# Sequence edits in a nanobody modeled against dihydroneopterin aldolase

The target is dihydroneopterin aldolase from Sphingomonadaceae.

Target sequence: MPLQLKAAADRRPAAAVEPRRIEMTQKIIVRDIRLAADIGVYAHEIGRLQALTVHVALQVLAQKSDRLADTIDYNVIVAHASALATQRIDLIETFAQRLALACLDHPPVLEVEVQVEKPGALANGMASAQVVMKAL

Starting nanobody (VHH), numbered sequentially along the chain: QVQLVESGGGLVQPGGSLRLSCVASGFTVRDYNMNWFRQAPGKEREFVAGVAANTDYTYYADSVKGRFTVSRDDAKNTVYLQMNSLKPEDTGVYYCKRLDLDTFEQLWGQGTQVTVSS

Predicted structure:
Amino acid sequence: MPLQLKAAADRRPAAAVEPRRIEMTQKIIVRDIRLAADIGVYAHEIGRLQALTVHVALQVLAQKSDRLADTIDYNVIVAHASALATQRIDLIETFAQRLALACLDHPPVLEVEVQVEKPGALANGMASAQVVMKAL
Amino acid sequence: QVQLVESGGGLVQPGGSLRLSCVASGFTVRDYNMNWFRQAPGKEREFVAGVAANTDYTYYADSVKGRFTVSRDDAKNTVYLQMNSLKPEDTGVYYCKRLDLDTFEQLWGQGTQVTVSS
């Protein structure tokens, strides 16, 4: 019985009014996380921090309450990205995979999409990696 | 070989305190999210608290916020869960957990029993 009023003193059945059945999924998006990371495999990249722009989208279990504990704190997503940026990672694909897994490792999260952009990777164009992971 | 070993559980009265330890071997705890879960009999494991890899950022289930504190001691390769103002609802087996970000492998400890009863 979703949000049906309950008359505790009277163990009578719920009133004739039935709640409308609605299925909801919620997506949380953190865009434009700007990082300086030790990433890339070419000699001119080793030992030089590279600019990354990171976007994260999470599909979370829909909640009936206005409580942070029933969803994920946006600051946790940024903390994961910042922590990964302090590590040596060779490929932006690996960076995206690790960030997606770190976010998916939170119980309310059902699906994660991570996009990592490396603007300085090409003389012409932009290189990016995208990972989508779903909890099964 | 990688391993997690929890300890510090026991029987305590409501309102009491316990400190759980999770000692890791075979890997560096700072490199991973380290999460505490608990499981009451007949229920699914539920998230309790954690500390994010390579940061001091901590996060908590709403049911324990303000009462529990997670911390990490890098020198001892150990994660702690300080549990204050314990309630009967906190009763269960407490596990620490690590997720390998390259292999997708979850590592769980054996758990430590916490019982809150008068």
């Amino acid at each position: 019985m979703p949000l049906q009023l309950k008359a505790a003193a009277d163990r009578r059945p719920a009133a004739a009014v039935e709640p409308r059945r609605i299925e909801m999924t919620q997506k949380i998006i953190v865009r434009d996380i700007r990082l300086a990371a030790d990433i890339g495999v070419y000699a001119h990249e080793i030992g030089r921090l590279q600019a990354l722009t990171v976007h994260v989208a999470l599909q979370v279990l829909a909640q009936k309450s206005d409580r942070l504990a029933d969803t994920i704190d946006y600051n946790v997503i940024v903390a994961h990205a910042s922590a990964l940026a302090t590590q040596r990672i060779d490929l932006i694909e690996t960076f995206a995979q690790r960030l997606a897994l770190a976010c998916l490792d939170h119980p309310p999260v059902l699906e994660v999409e991570v996009q990592v952009e490396k603007p300085g990777a090409l003389a012409n164009g932009m290189a990016s990696a995208q990972v989508v992971m779903k909890a099964l | 070989q990688v391993q997690l070993v929890e300890s510090g559980g026991g029987l305590v009265q409501p309102g009491g305190s316990l400190r759980l330890s999770c000692v890791a071997s075979g890997f560096t705890v700072r490199d991973y999210n380290m999460n505490w879960f608990r499981q009451a009999p007949g229920k699914e494991r539920e998230f309790v608290a954690g500390v994010a890899a390579n940061t001091d950022y901590t996060y908590y289930a709403d049911s324990v916020k303000g009462r529990f504190t997670v911390s990490r001691d890098d020198a001892k390769n150990t994660v702690y869960l300080q549990m204050n103002s314990l309630k009967p609802e906190d009763t269960g087996v407490y596990y620490c957990k690590r997720l390998d970000l390259d292999t997708f492998e979850q590592l769980w400890g054996q758990g430590t029993q916490v019982t809150v009863s008068s």

All structures and binding outcomes here are computed predictions, not measurements.

## Y59K and L99H

Under Y59K in CDR2 and L99H in CDR3, the interface with the target is predicted to become weaker. The edits exchange an aromatic side chain for a positively charged one and a hydrophobic side chain for a more polar ring. Neither the starting nanobody nor the mutant can be placed reliably on the target, so contacts cannot explain the result, and the effects of the two edits cannot be separated. The starting nanobody remains the parent sequence, the best design so far and the basis for the next mutant.

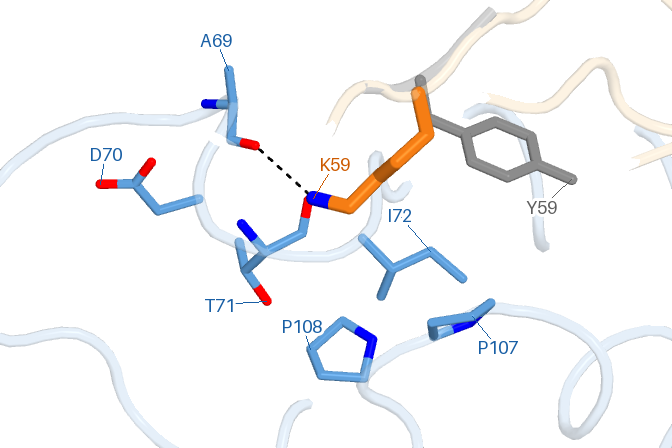
Y59K near target A69, D70, T71, I72, P107 and P108, with the old binder laid onto the new pose (old side chain gray, new side chain orange, target residues blue). Throughout, dashed lines are the polar contacts of just the one model drawn; only those that persist from model to model count as bonds in the text.

## K97Y

With K97Y in CDR3, predicted affinity is diminished relative to the parent sequence. A flexible, positively charged lysine gives way to a bulky, neutral ring. The binding mode is uncertain both before and after the edit, so the loss cannot be traced to a contact. Binder K97 is kept.

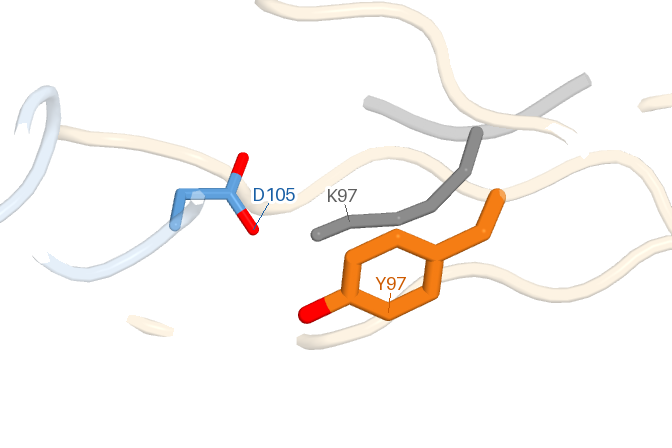
The binder edit K97Y beside target D105.

## Q106N

For Q106N in CDR3, the predicted binding verdict is favorable. The edit preserves the amide and shortens the side chain by one methylene group. The nanobody now adopts a defined position on the target, yet binder N106 makes no consistent contact with it. The benefit may be indirect, perhaps through the conformation of CDR3. Q106N enters the parent sequence.

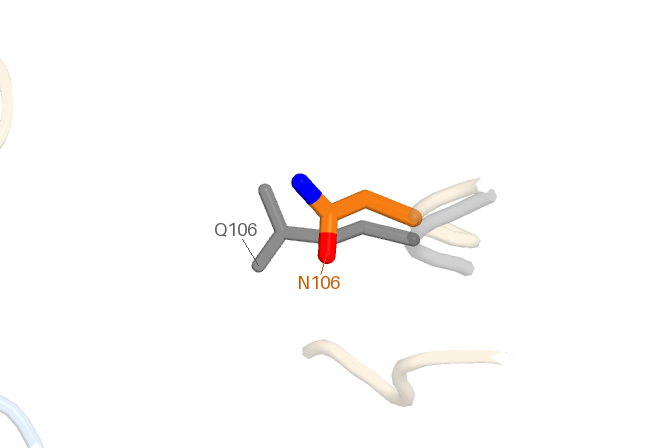
The binder edit Q106N, with no target residue close enough to be drawn.

## A52I

Modeling suggests that, upon A52I in CDR2, the binder gains affinity for the target. The alanine only grazes target V76, H80 and H106, whereas the isoleucine rests against A79 and H80 on a target helix. The larger, branched side chain probably fills space that a methyl group leaves open. Elsewhere, binder N35 gains a hydrogen bond to target D105, and binder F104 loses its packing against target Q97. A52I is carried forward.

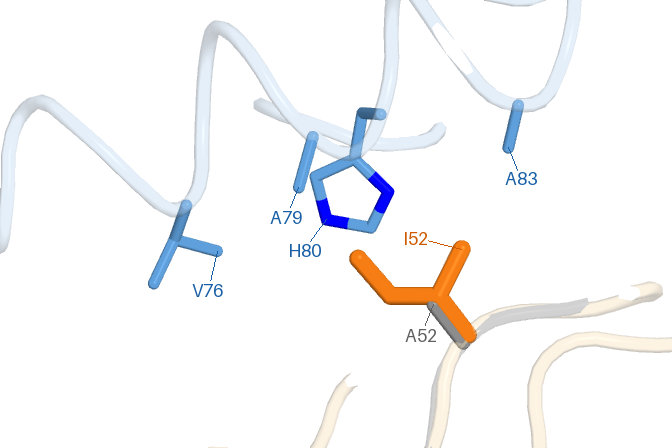
A52I among target V76, A79, H80 and A83, with the old binder laid onto the new pose.

## Y57M

Under Y57M in CDR2, the interface is expected to become much weaker. The tyrosine lies against target V76 and A79, and the methionine keeps both partners while also reaching target N75. The contacts therefore do not account for the loss. One possibility is that a flat, rigid ring covers this helical surface better than a flexible chain does. The parent sequence keeps Y57.

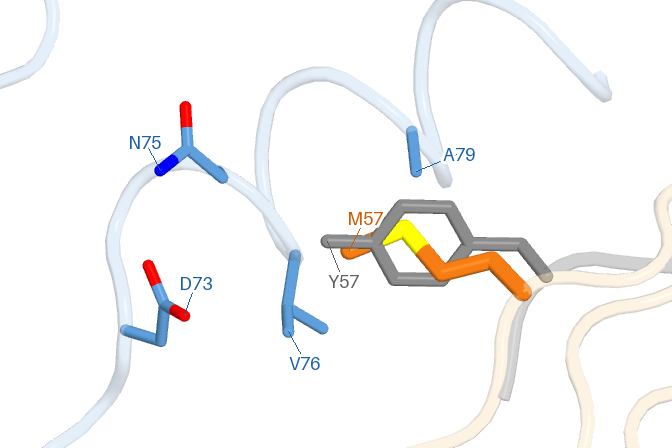
The binder edit Y57M beside target D73, N75, V76 and A79.

## I52W

With I52W in CDR2, computed affinity falls far below that of the parent sequence. The isoleucine fits against target A79 and H80, but the tryptophan mutant has no reliable placement on the target. The indole is probably too large for the space beside the helix, even though it is largely hydrophobic. Binder I52 is retained.

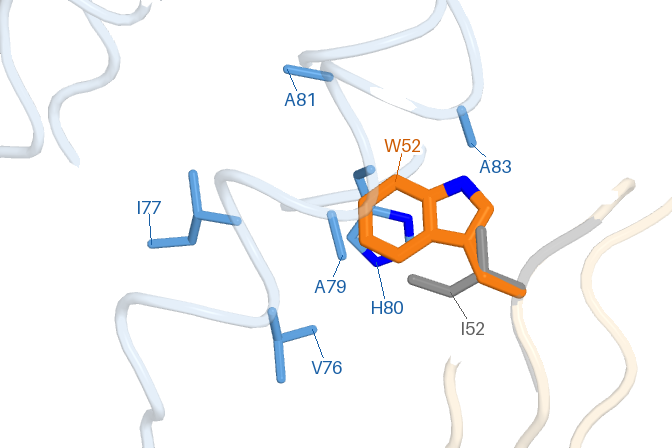
I52W near target V76, A79, H80 and A83, with the mutant laid onto the earlier design's pose.

## A53E

For A53E in CDR2, the modeled binding verdict is unfavorable. The alanine makes only marginal contact with target A83, while the glutamate forms a hydrogen bond to target Q87, in a loop. The new bond may not repay the cost of drawing a charged carboxylate partly out of water. The edit is discarded.

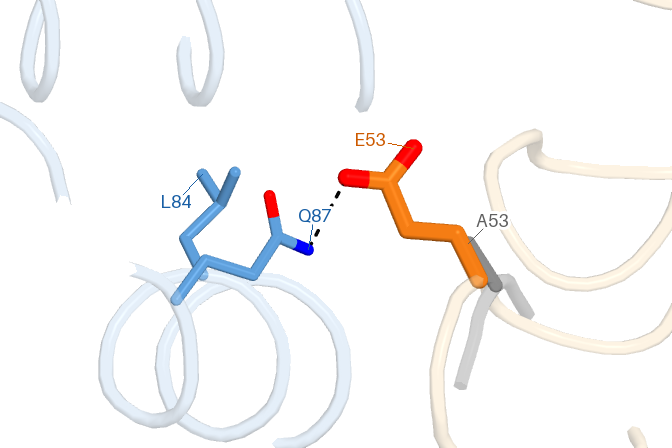
The binder edit A53E beside target L84 and Q87.

## I52F and Y59F

Modeling suggests that, upon I52F and Y59F in CDR2, the binder loses much of its affinity. In the parent sequence, I52 meets target A79 and H80, and Y59 lies against target V76 and H106. The mutant no longer settles into a dependable binding mode. As with I52W, an aromatic ring at position 52 may crowd the helix, although removal of the Y59 hydroxyl could also contribute. Neither edit is kept.

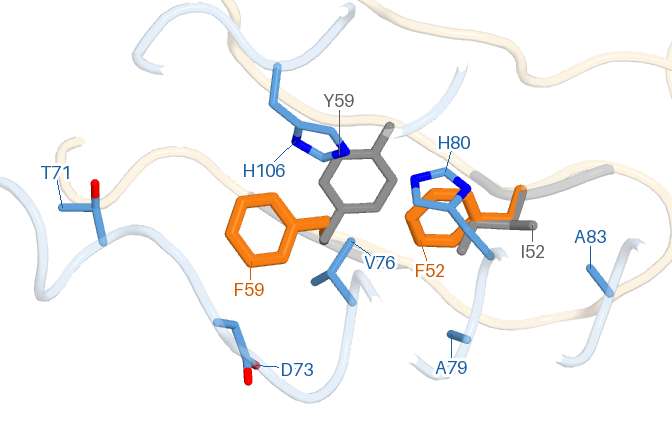
I52F and Y59F near target V76, A79, H80, A83 and H106, with the mutant laid onto the earlier design's pose.

## A53Q and F104M

Under A53Q in CDR2 and F104M in CDR3, the interface is predicted to become stronger. Where the alanine brushes target A83, the glutamine also brushes target L84 and Q87, without the charge of the earlier glutamate. The methionine keeps the phenylalanine's partners, target L101 and M133, and may adapt more readily to that hydrophobic patch. The hydrogen bond from binder N35 to target D105 is lost. Neither edit can be credited alone, and both enter the parent sequence.

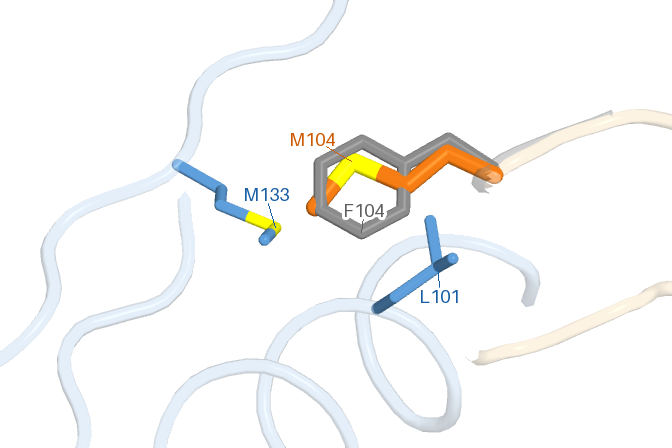
The binder edit F104M beside target L101 and M133.

## N33S

With N33S in CDR1, predicted affinity drops below that of the parent sequence. The asparagine lightly contacts target H80 and A102, and the shorter serine keeps only the light contact with H80. Shrinking this side chain probably leaves a gap over target A102. The edit is not carried forward.

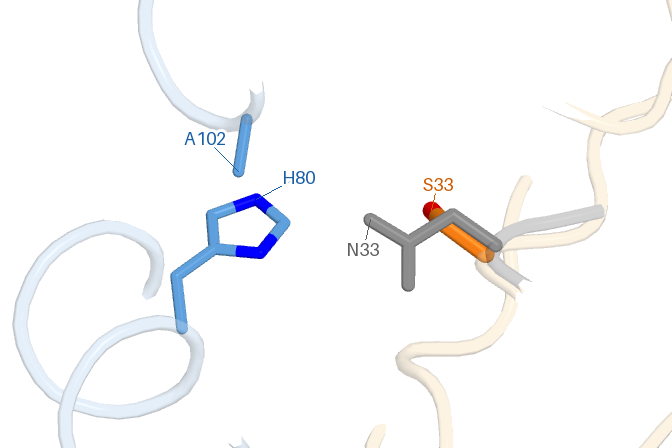
The binder edit N33S near target H80 and A102.

## D102T

For D102T in CDR3, the computed binding verdict is neutral. The aspartate forms a salt bridge with target R98, and the threonine replaces it with a hydrogen bond to the same arginine. A neutral polar group thus appears to serve about as well as a negative charge here, possibly because water screens the ion pair. The parent sequence is unchanged.

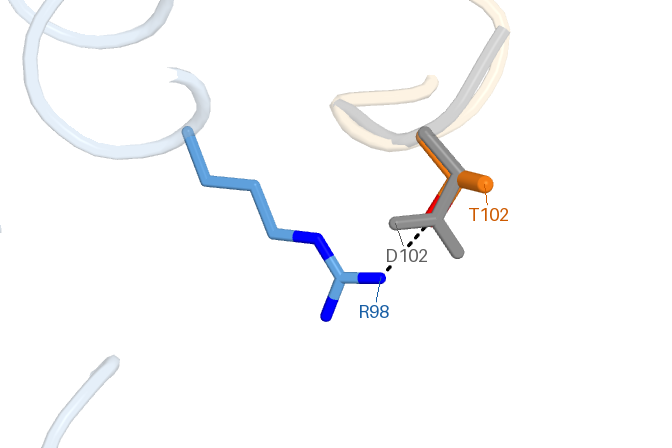
The binder edit D102T beside target R98.

## N33I and D102E

Modeling suggests that, upon N33I in CDR1 and D102E in CDR3, the binder gains affinity. The isoleucine packs against target A102, where the asparagine only skims A102 and H80. The glutamate lies against target R98 in place of the aspartate's salt bridge. Better hydrophobic filling at binder position 33 would agree with the predicted loss for serine, but the contribution of each edit is unresolved. Both join the parent sequence.

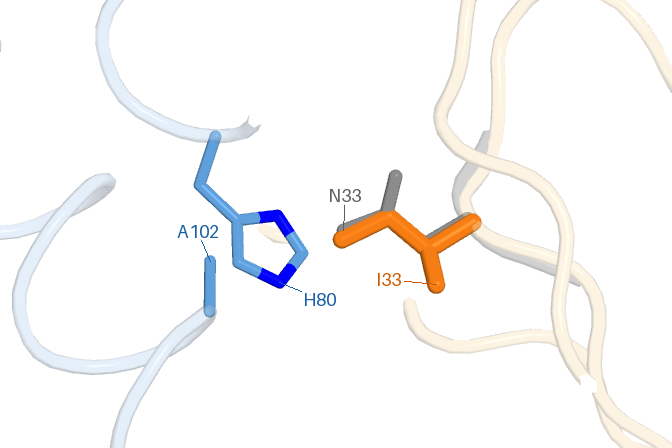
The binder edit N33I near target H80 and A102.

## D31S and Y32N

Under D31S and Y32N in CDR1, the interface is expected to become neither stronger nor weaker. Neither position holds a persistent contact with the target before or after the edits, which probably explains why a charge and an aromatic ring can be removed with little effect. The parent sequence stays as it is.

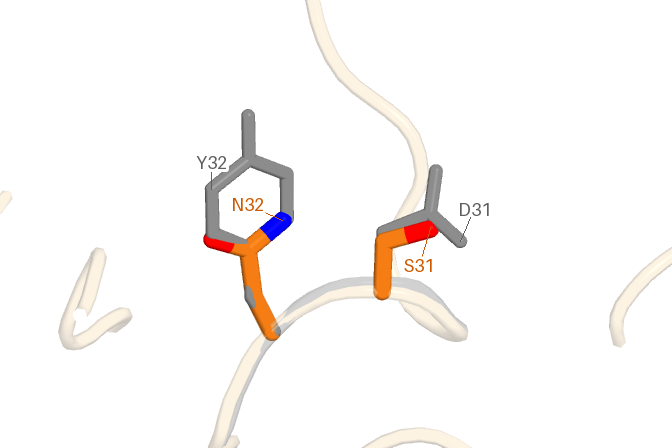
The binder edits D31S and Y32N, with no target residue near enough to be drawn.

## L101Y and M104I

With L101Y and M104I in CDR3, modeled affinity is greatly diminished relative to the parent sequence. Binder L101 sits against target R98, L101 and A102. The tyrosine keeps R98 and reaches target L84, but gives up target L101 and A102. At binder position 104, the isoleucine holds target L101 and loses target M133.

Binder I33 gains packing against target H80, and binder N35 regains its hydrogen bond to target D105, but these do not compensate. Both edits appear to disturb the fit around target L101, and either could be responsible. Neither is kept.

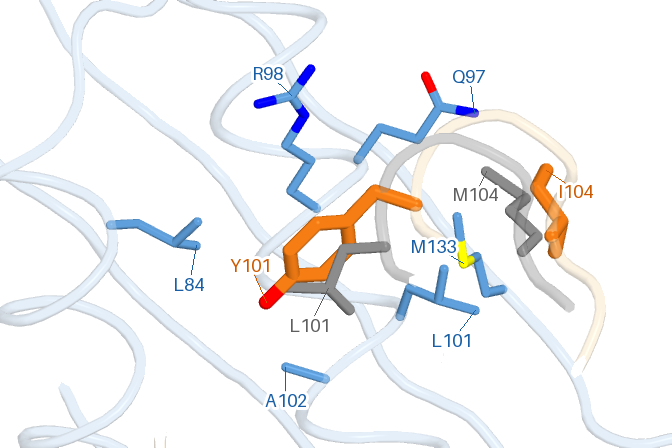
The binder edits L101Y and M104I among target L84, Q97, R98, L101, A102 and M133.

## Y57F and L99W

For Y57F in CDR2 together with L99W in CDR3, the predicted binding verdict is strongly unfavorable. The phenylalanine covers target V76 and A79, as the tyrosine does. The tryptophan preserves the leucine's packing against target L101 and D105 and adds a hydrogen bond to the backbone of target L101. Binder N35 again bonds to target D105.

These contacts leave the loss unexplained. The indole may be too bulky, or the tyrosine hydroxyl may matter in a way the contacts do not reveal. Both edits are discarded.

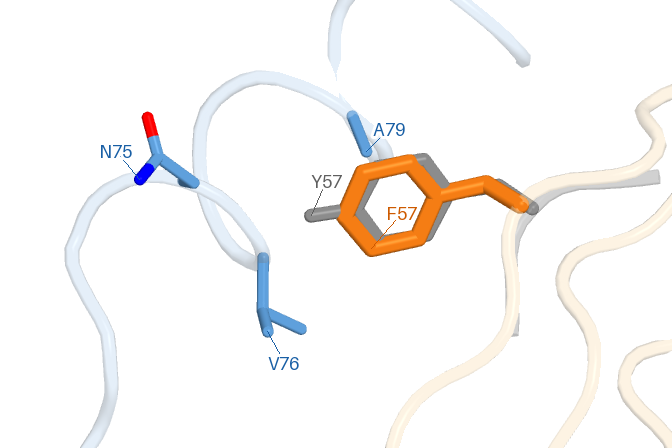
The binder edit Y57F beside target N75, V76 and A79.

## D31S

Modeling suggests that, upon D31S alone, the binder retains its affinity for the target. Neither aspartate nor serine engages the target consistently from this CDR1 position, in agreement with the earlier double mutant. The parent sequence keeps D31.

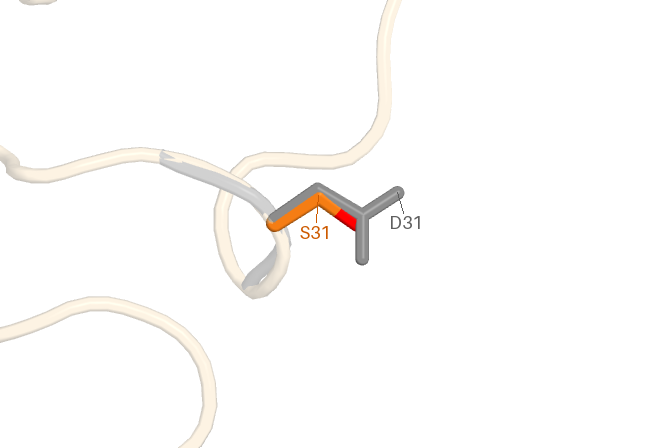
The binder edit D31S, with no target residue close enough to appear.

## D100L and L101F

Under D100L and L101F in CDR3, the interface is predicted to become much weaker. Binder position 100 only grazes target L101, whether it holds aspartate or leucine. At binder position 101, the phenylalanine keeps target R98 and L101 but trades target A102 for L84. The hydrogen bond from binder N35 to target D105 also returns.

The shift resembles that of L101Y and suggests that a ring fits poorly where leucine sits. Neither aromatic edit is tested alone, however, and loss of the charge at position 100 may also matter. The parent sequence is unchanged.

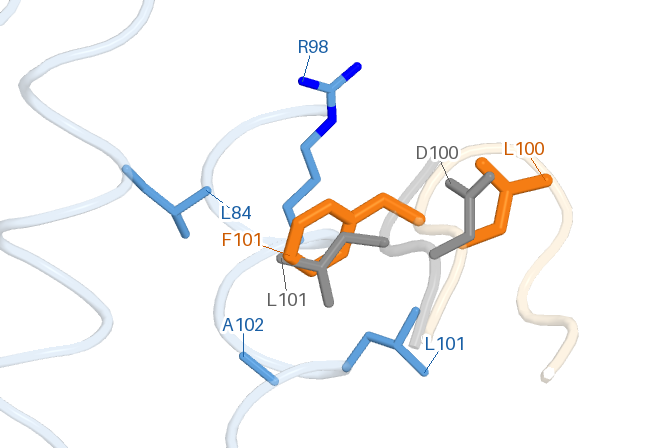
The binder edits D100L and L101F near target L84, R98, L101 and A102.

## Y32N

With Y32N alone, the predicted affinity of the parent sequence is retained. Neither side chain makes a lasting contact with the target. Together with D31S, this indicates that the neutral CDR1 double mutant reflects two individually tolerated edits, with no sign of opposing effects that cancel. The edit is not adopted.

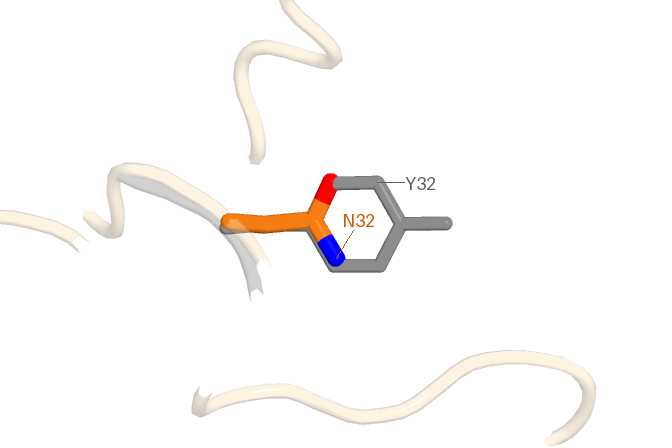
The binder edit Y32N, with no target residue near enough to appear.

## The design carrying N33I, A52I, A53Q, D102E, F104M and Q106N

The best design overall combines these six edits. It is predicted to bind far better than the starting nanobody, and its interface is modeled with confidence.

Final sequence: QVQLVESGGGLVQPGGSLRLSCVASGFTVRDYIMNWFRQAPGKEREFVAGVIQNTDYTYYADSVKGRFTVSRDDAKNTVYLQMNSLKPEDTGVYYCKRLDLETMENLWGQGTQVTVSS

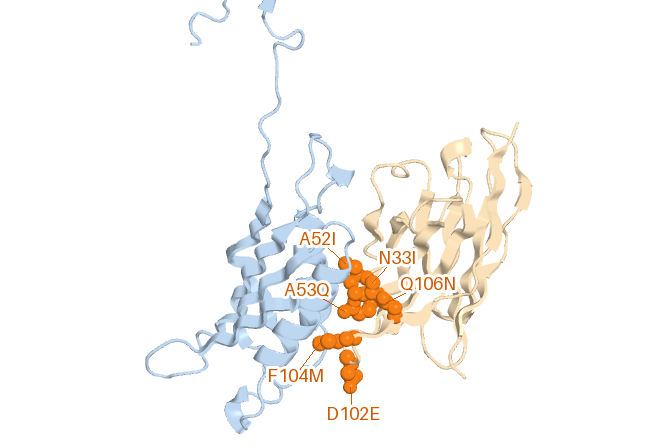
The whole final complex, with the target pale blue, the binder pale orange and the side chains that differ from the start as orange spheres.

The predictions favor a binder that covers the target's helical surface with closely fitting, mostly hydrophobic side chains. CDR2 serves the stretch from target V76 to A83. Binder I52 meets target A79 and H80, T55 meets A83, Y57 covers V76 and A79, and Y59 spans V76 and H106. Position 52 does best with a medium-sized branched side chain, and the tyrosines are best retained, although only Y57 is tested alone. From the framework, binder F47 and D62 add contacts with target P107 and A69, respectively.

CDR3 and CDR1 serve the stretch from target R98 to D105. Binder L99, L101 and M104 gather around target L101, with M104 extending to target M133, while binder I33 covers target A102. Aliphatic side chains or methionine occupy these positions in the favored design. Beside them, binder K97 forms a salt bridge with target D105 and is worth keeping, whereas position 102 appears to accept either an acidic or a neutral polar side chain opposite target R98. Binder positions 31 and 32 tolerate the edits tried, and asparagine is preferred to glutamine at 106 despite making no consistent contact.

The predictions disfavor tryptophan at binder position 52, methionine at 57, glutamate at 53, serine at 33 and tyrosine at 97. Double mutants also argue against aromatic rings at 52, 99 and 101, though less conclusively. Added hydrogen bonds are a poor guide, since the one between binder N35 and target D105 accompanies both a predicted gain and large predicted losses. Above all, the models favor nonpolar side chains that appear to fill the space against the helices without crowding it.